# Substitutions in an antibody Fv against an HPt domain-containing protein

The target was an HPt domain-containing protein from Cyclobacteriaceae.

Target sequence: MFKYLDREKIFHFFEEEEMVSEMLGLILATNIRELKNLKSIYDSGDYERLRKTCHKSKPTMLYLGSTYLRDELEQVERNIPEKFEDLYPPFLDKIAELEAEIGDFLREISNE

Starting Fv, numbered sequentially along each chain: VH: EVKLLESGPGLVQPSQTLSLTCTVSGFSLTSYQVSWVRQPPGKGLEWIAAIWILGLKFYNSALKSRLSINRDTSKSQVFLKMNSLQTEDTAIYFCTRGSQRRGLEYWGPGTMVTVSS VL: DIQMTQSPPSLSASLGDKVTITCQASQDIIILLAWYQQKPGKAPRQLIRYIDTLDLGTPSRFSGSGSGRDFSFSISNVASEDIASYYCLQYLGPSTFGAGTKLEIK

Folding the sequences together gives this model.
């Protein structure tokens, strides 16, 4: 069902539905929002801030069970500024898919 | 049975500091969030602060410079401080148990705080 | 903070009507949207979480819908016990209530 999330890894790590839900809510409110805002940082020319923002979000991808997205984000980070505009739009599409998966997972564990 | 009960001073003067306590039972503060919500007489609800399961704190940005939320998990108490009180801070103050899983599901009865000279 | 624009501020309905209240978020809040009922002198009661999931004990004549930034709450077959104020809440991180809608019965 999920392309990016790993239910078993997330539950194995946290066990409790309330803790999983709090973690997912925090990820939506902080990391996902930051990743959706990378273009504005790029446009400002603050490439050091852009690299740092990418870097700090890589562990989040692993906690969600997505080595694939962690690796994609690494490629975006390593290619700032020269290839950012080519690499970021398809990465942003995948972040939108991840966001939808997180919403679906939250509904799932709320109803249990 | 989940319960929350607010306690506070009732009447305070402008410029003073408000101290409120939410005493909870039927759940652990290490398993759920607690939020503070206020309502001025005849007006709507305003979310003001929360403390989450792992102790992360959030504040309404318009009030943040005046607010402090803390908890004592062993005493099942959550504390709210608000300094530099104004008459516009007159409201009923509620504490509520929340989570990202269930929303703000359980509420205390609220405590009235009047800020007046 | 995420702002919630709730409308209308008040509604007048006849018994049996369908009424609808809307909330618009200033940013995408995914699914973290709840609806509350508050009767005079009482603490609020949560009716709906996650846009459209009825909490236990919420009558089926209440419903929610929407996505992204635009959300609706409806009461079909309005009854006299539905006289109350209604609030949306976004709870993606730091939370925000809408300004509220007061429902009156003609």
């Amino acid at each position: 069902m999920f392309k990016y999330l790993d239910r078993e890894k997330i539950f194995h790590f946290f066990e409790e539905e309330e803790m999983v839900s709090e973690m997912l809510g925090l990820i939506l409110a902080t990391n996902i929002r930051e990743l959706k805002n990378l273009k504005s940082i790029y446009d400002s020319g603050d490439y050091e801030r852009l690299r740092k923002t990418c870097h700090k979000s890589k562990p989040t991808m692993l906690y969600l069970g997505s080595t694939y997205l962690r690796d994609e984000l690494e490629q975006v980070e390593r290619n700032i500024p020269e290839k950012f505009e080519d690499l970021y739009p398809p990465f942003l599409d995948k972040i939108a898919e991840l966001e939808a998966e997180i919403g679906d997972f939250l509904r799932e564990i709320s109803n249990e | 049975e989940v319960k929350l009960l607010e306690s506070g001073p009732g009447l305070v003067q402008p410029s003073q500091t408000l101290s409120l306590t939410c005493t909870v039972s039927g759940f652990s503060l290490t398993s759920y969030q607690v939020s503070w919500v206020r309502q001025p007489p005849g007006k709507g609800l305003e979310w003001i602060a929360a403390i989450w399961i792992l102790g992360l704190k959030f504040y309404n940005s318009a009030l943040k410079s005046r607010l402090s939320i803390n908890r004592d998990t062993s005493k099942s108490q959550v504390f709210l401080k608000m300094n530099s009180l104004q008459t516009e801070d007159t409201a009923i103050y509620f504490c509520t148990r929340g989570s990202q899983r269930r929303g703000l599901e359980y509420w205390g009865p609220g405590t009235m705080v009047t800020v007046s000279s | 903070d995420i702002q919630m624009t709730q409308s209308p501020p008040s509604l007048s309905a006849s018994l049996g009507d369908k009424v609808t209240i809307t909330c618009q978020a200033s940013q995408d809040i995914i699914i973290l949207l709840a609806w509350y009922q508050q009767k005079p002198g009482k603490a609020p009661r949560q009716l709906i979480r996650y846009i459209d999931t009825l909490d236990l004990g919420t009558p089926s004549r209440f419903s929610g819908s929407g996505s992204g930034r635009d959300f609706s709450f409806s009461i079909s077959n309005v009854a006299s016990e539905d006289i109350a104020s209604y609030y949306c809440l976004q709870y993606l991180g730091p939370s925000t209530f809408g300004a509220g809608t007061k429902l009156e019965i003609k």

All structures and outcomes here came from computed predictions, not from measurements.

## Step 1: light Y50E

Light Y50E sharply reduced predicted binding. The tyrosine, in CDR-L2, had rested against target L106, R107 and S110, with a backbone hydrogen bond to R107. With glutamate, the Fv could not be placed reliably. A negative charge near R107 was apparently no replacement for the ring's broad surface, and the starting Fv remained the working design.

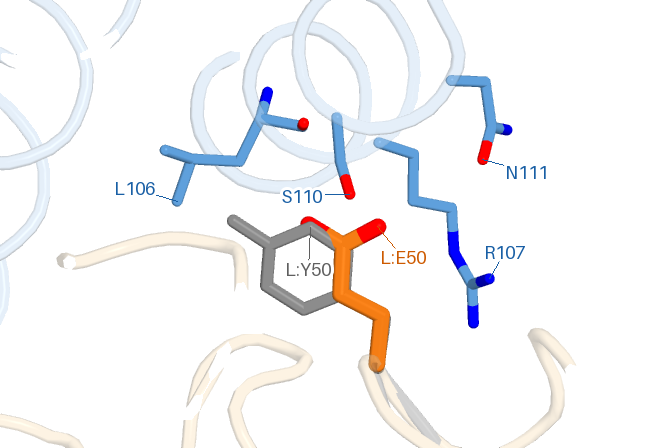
Light Y50E is laid onto the earlier pose, with the old side chain gray, the new one orange, and target L106, R107, S110 and N111 blue. Only one of the repeated predictions is pictured each time, with dashes for its possible hydrogen bonds; the description keeps to bonds found in a majority of the models.

## Step 2: light G93T

With light G93T, the Fv was far less likely to bind, by the model. This CDR-L3 glycine had only grazed target A29, and the variant had no dependable pose. Threonine may have lacked room or disfavored a backbone shape open to glycine, so G93 stayed.

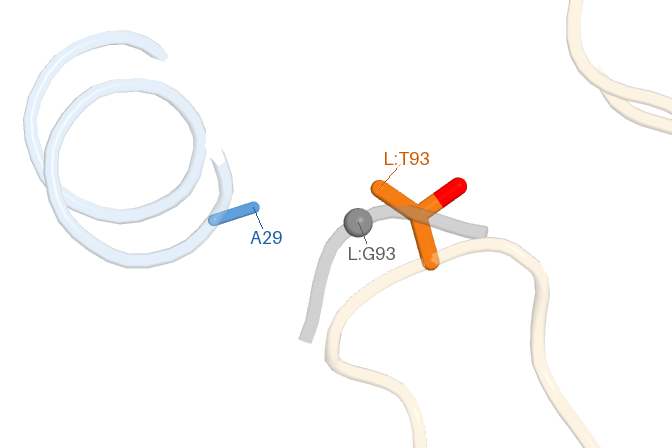
Light G93T is shown beside target A29.

## Step 3: light D28F

Predicted binding fell steeply with light D28F. The CDR-L1 aspartate had lain near target E99, a potentially repulsive pairing. Phenylalanine removed the charge but left the complex uncertain, perhaps because a large hydrophobic ring suited this polar spot poorly. It was discarded.

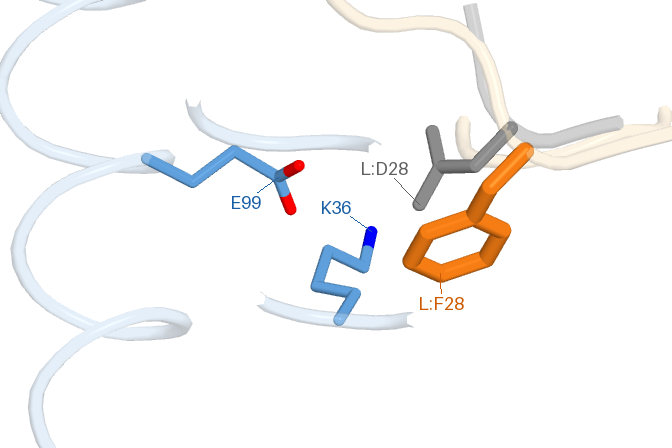
Light D28F is laid onto the earlier pose near target K36 and E99.

## Step 4: light I30K

Light I30K reduced predicted binding and was dropped. Like the isoleucine, this CDR-L1 lysine lay against target L28 and E99. It added a salt bridge to E99 but also approached target K36. That repulsion, or the cost of holding a charge beside a leucine, may have outweighed the bridge.

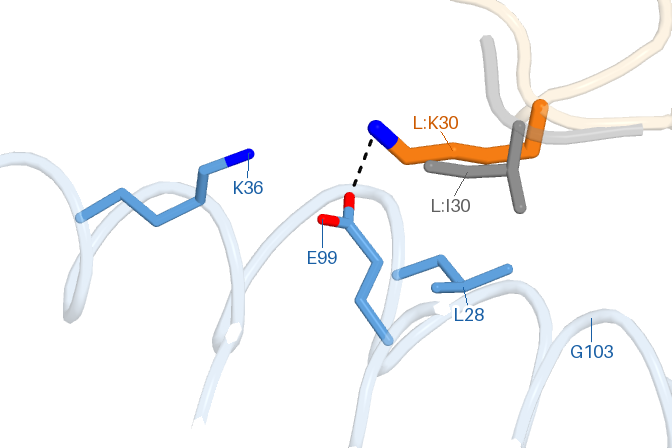
Light I30K appears among target L28, K36, E99 and G103.

## Step 5: heavy I53T

The model rated heavy I53T less likely to bind. In CDR-H2, isoleucine had covered target E18, M19 and E22. Threonine kept the backbone hydrogen bond to E22 and added another bond to it, but no longer reached the other residues. Despite some gains nearby, heavy Y32 and R101 also lost packing against E18. Nonpolar coverage seemed the more valuable feature, and I53 was retained.

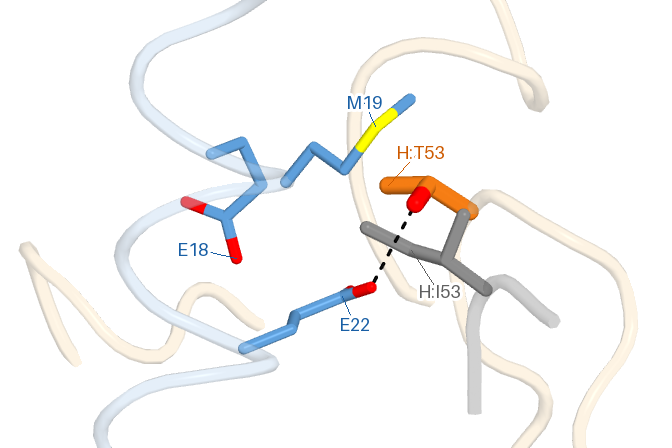
Heavy I53T is shown with target E18, M19 and E22.

## Step 6: light D28L

Predicted binding was reduced by light D28L. The Fv adopted a different pose, in which leucine contacted target Y63 and formed a backbone hydrogen bond with it, whereas aspartate had been near E99. With the pose changed, no single contact could account for the decline. The substitution was set aside.

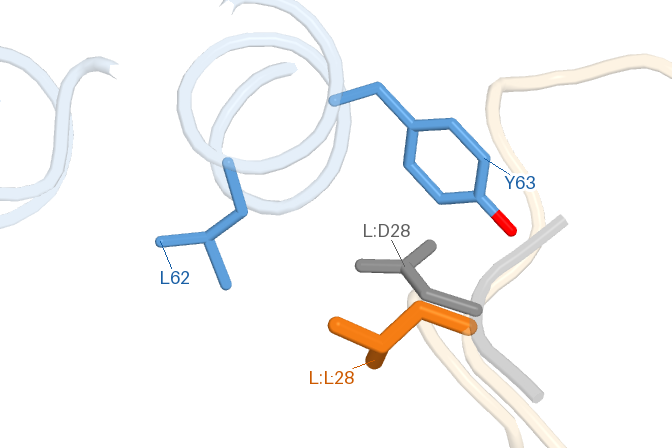
Light D28L appears near target L62 and Y63, with the old binder laid onto the new pose.

## Step 7: light Y50R

Light Y50R made binding less likely in the model. Arginine kept contact with target S110 but gave up L106 and R107, and both heavy R101 and light R49 lost a hydrogen bond to S110. A new salt bridge from heavy R102 to target E18 did not appear to compensate. Charges of both signs had now fared worse than tyrosine, which stayed, suggesting that its ring mattered.

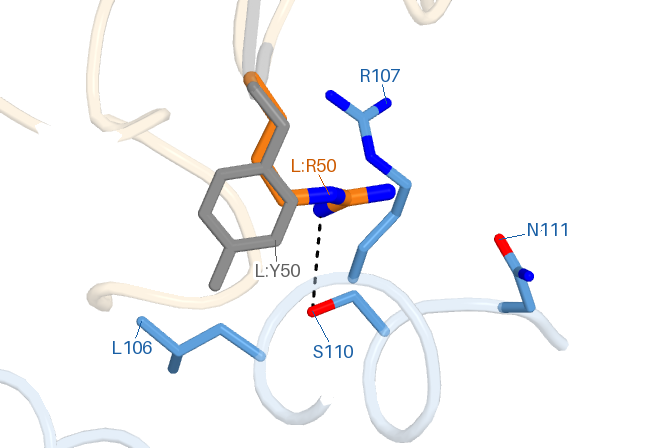
Light Y50R is drawn with target L106, R107, S110 and N111.

## Step 8: light R49T

A large drop in predicted binding followed light R49T. This framework arginine had hydrogen-bonded to target S110, including its backbone, and the variant yielded no trustworthy placement. Threonine was plausibly too short to reach, although arginine may also have supported neighboring loops. R49 was kept.

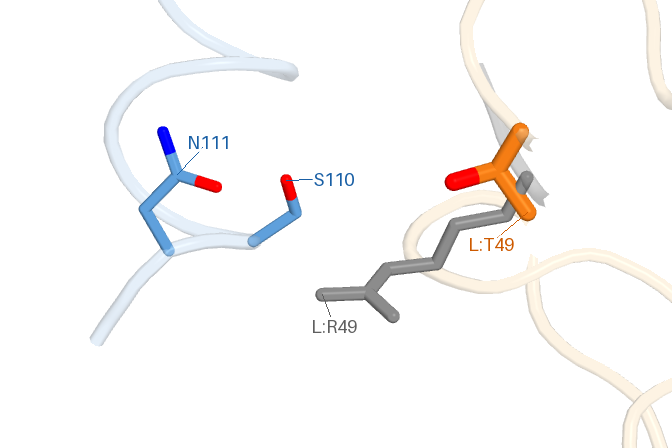
Light R49T is shown near target S110 and N111.

## Step 9: light I31L

Light I31L left the Fv much less likely to bind, by the model, and was rejected. The CDR-L1 isoleucine had fitted against target G103 and R107, whereas leucine gave no reliable complex. Since the two are isomers, the position of the branch probably mattered on the shallow helical surface at G103.

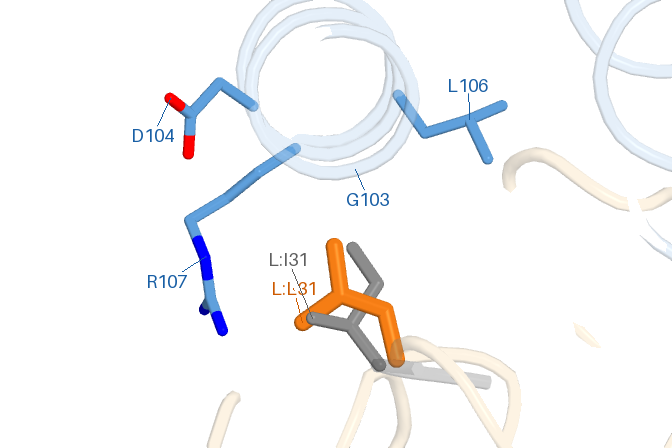
Light I31L appears with target G103, D104, L106 and R107.

## Step 10: light I30V

Light I30V improved predicted binding and entered the working design. Valine met target L28 and E99 just as isoleucine had, so the contacts did not explain the gain. A smaller side chain that remained uncharged and beta-branched may have fitted more comfortably.

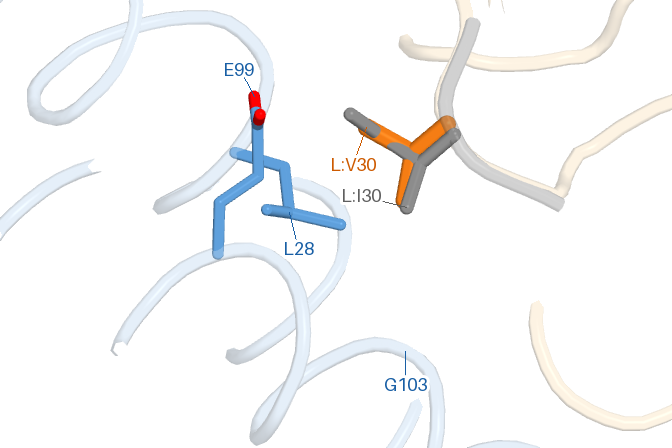
Light I30V is shown beside target L28, E99 and G103.

## Step 11: light L92F

With light L92F, predicted binding fell far below that of the new working design. The CDR-L3 leucine had contacted target L28 and A29. Phenylalanine kept both and reached R33, while heavy R101 gained a hydrogen bond to the backbone of target E112. These additions offered no reason for the loss, though the ring may have crowded the helix. Leucine stayed.

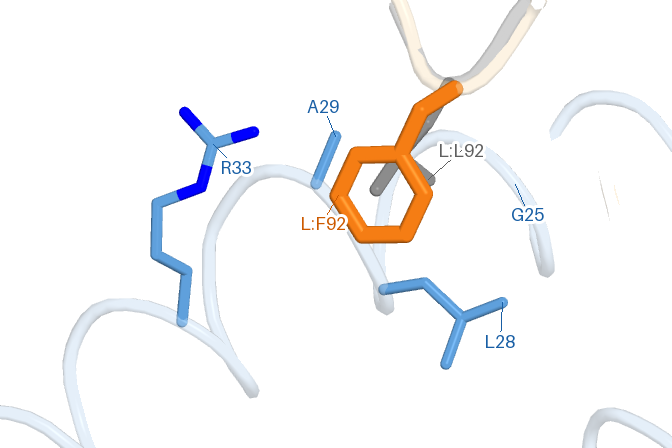
Light L92F is drawn with target G25, L28, A29 and R33.

## Step 12: light T53I

Light T53I made the Fv more likely to bind, by the model, and was carried forward. The CDR-L2 threonine had brushed target R107, and isoleucine made similarly faint contact with R107, S110 and N111. Heavy R101 lost packing against target I109 and gained a hydrogen bond to the E112 backbone. That bond had also appeared with light L92F, so the cause of the improvement remained unclear.

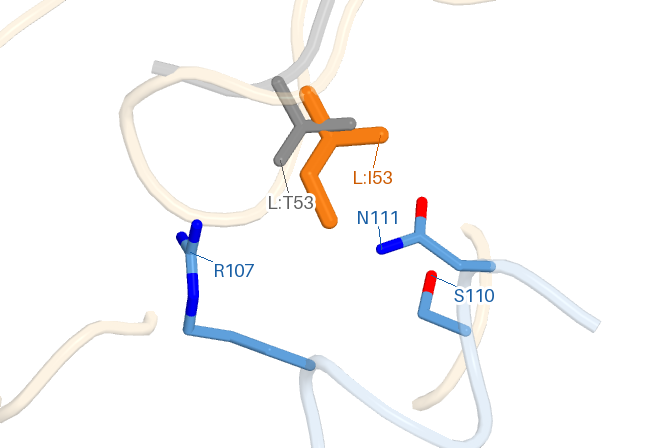
Light T53I appears near target R107, S110 and N111.

## Step 13: light L92T

Predicted binding was essentially unchanged by light L92T, which was not adopted. Threonine kept target A29, but both it and light V30 lost contact with target L28, and heavy L56 lost target L26. New polar contacts, including a salt bridge from light D28 to target K36, may have offset these losses. The position seemed to tolerate shrinking better than enlargement.

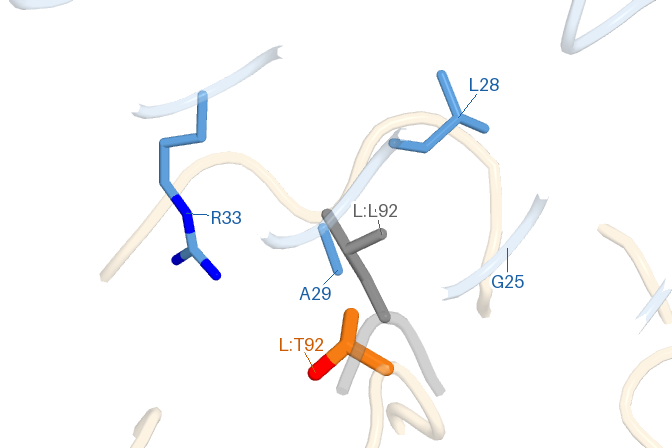
Light L92T is shown with target G25, L28, A29 and R33.

## Step 14: heavy L54F

Heavy L54F was about as likely to bind as the working design, by the model. The CDR-H2 leucine had contacted target M19 and made a backbone hydrogen bond to E22. Phenylalanine spread across M19, E22 and M23 but lost the bond, apparently an even exchange. Leucine was retained.

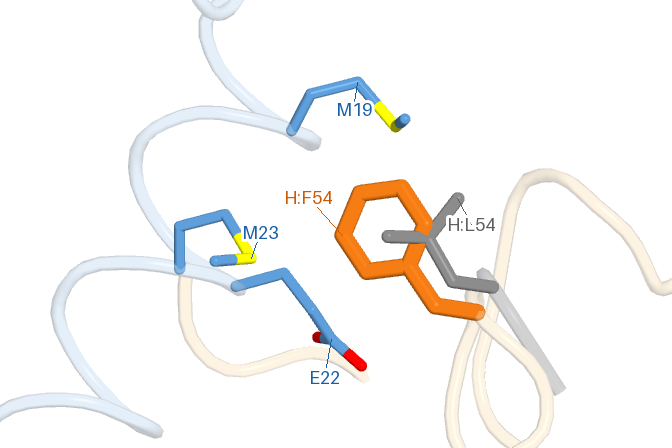
Heavy L54F is drawn beside target M19, E22 and M23.

## Step 15: light D28T

Light D28T lowered predicted binding and was not kept. Threonine removed the like-charge pairing with target E99 but only skimmed R33, and heavy R101 lost contact with target S21. As with phenylalanine and leucine, neutralizing this position was evidently not enough.

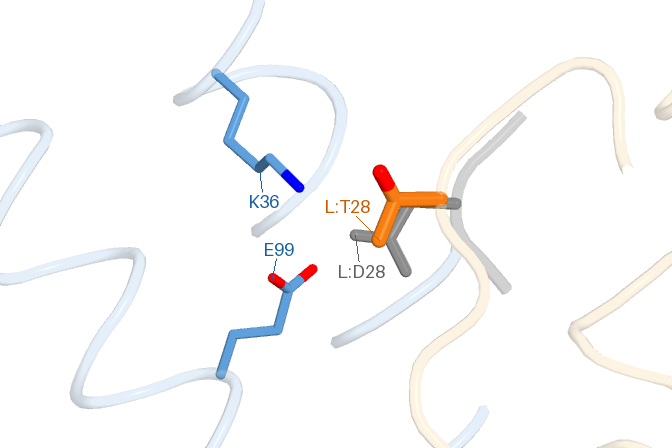
Light D28T appears with target K36 and E99.

## Step 16: light D28N

Predicted binding improved with light D28N, which joined the working design. Asparagine replaced the like-charge pairing with a hydrogen bond to target E99, although heavy R101, heavy R102 and light R49 each lost a hydrogen bond to target S110. Unlike the other replacements here, it preserved aspartate's shape while offering E99 a donor, which probably explained the difference.

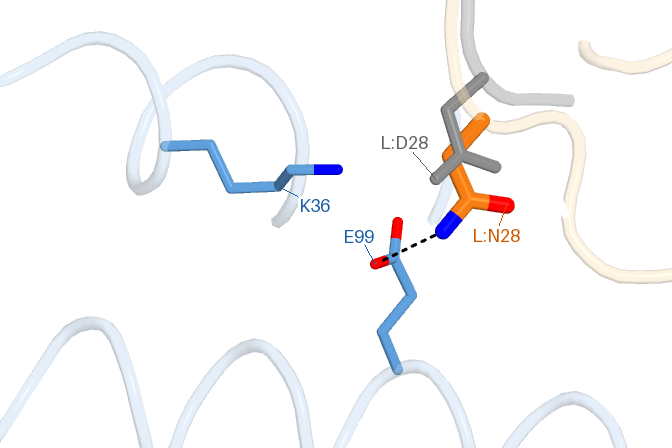
Light D28N appears with target K36 and E99.

## The final design and the target's preferences

The best design combined light I30V, T53I and D28N. By the model, it was far more likely to bind than the starting Fv, and its interface was predicted with confidence.

Final sequence: VH: EVKLLESGPGLVQPSQTLSLTCTVSGFSLTSYQVSWVRQPPGKGLEWIAAIWILGLKFYNSALKSRLSINRDTSKSQVFLKMNSLQTEDTAIYFCTRGSQRRGLEYWGPGTMVTVSS VL: DIQMTQSPPSLSASLGDKVTITCQASQNIVILLAWYQQKPGKAPRQLIRYIDILDLGTPSRFSGSGSGRDFSFSISNVASEDIASYYCLQYLGPSTFGAGTKLEIK

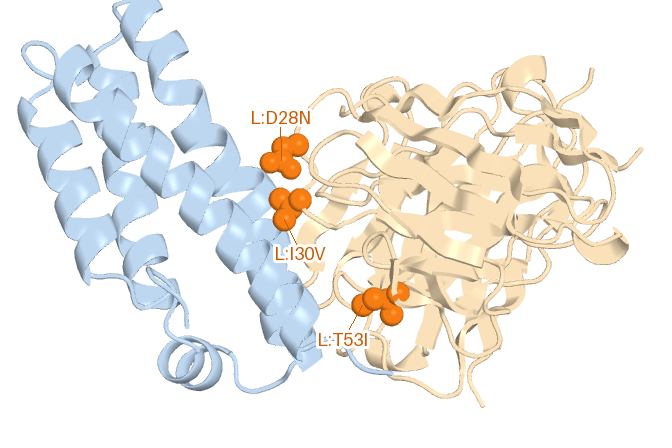
The final complex has the target in pale blue and the binder in pale orange, with light N28, V30 and I53 as orange spheres.

The predictions favored a heavy chain that surrounded target E18 and E22 with polar partners: Q33, S99, the positively charged R101 and the CDR-H2 backbone. Around these, heavy Y32, W52, I53, L54 and L56 supplied aromatic or aliphatic surface along the helix from target E18 to L26. Heavy position 53 preferred isoleucine to threonine and position 54 accepted leucine or phenylalanine; the others were untested.

On the light chain, the model favored tyrosine at 50 and isoleucine at 31 against the helix bearing target G103, L106 and R107, with arginine at 49. Light D52, also untested, formed a salt bridge to R107. The preferred side chains elsewhere were a small neutral amide at 28 facing target E99, a compact hydrophobe at 30, isoleucine at 53, and leucine or threonine at 92.

The predictions argued against charge at light 30 or 50, a phenyl ring at light 28 or 92, and threonine in place of light G93. They also showed that a conservative substitution could be costly, as at light 31, and that extra contacts alone did not make binding more likely.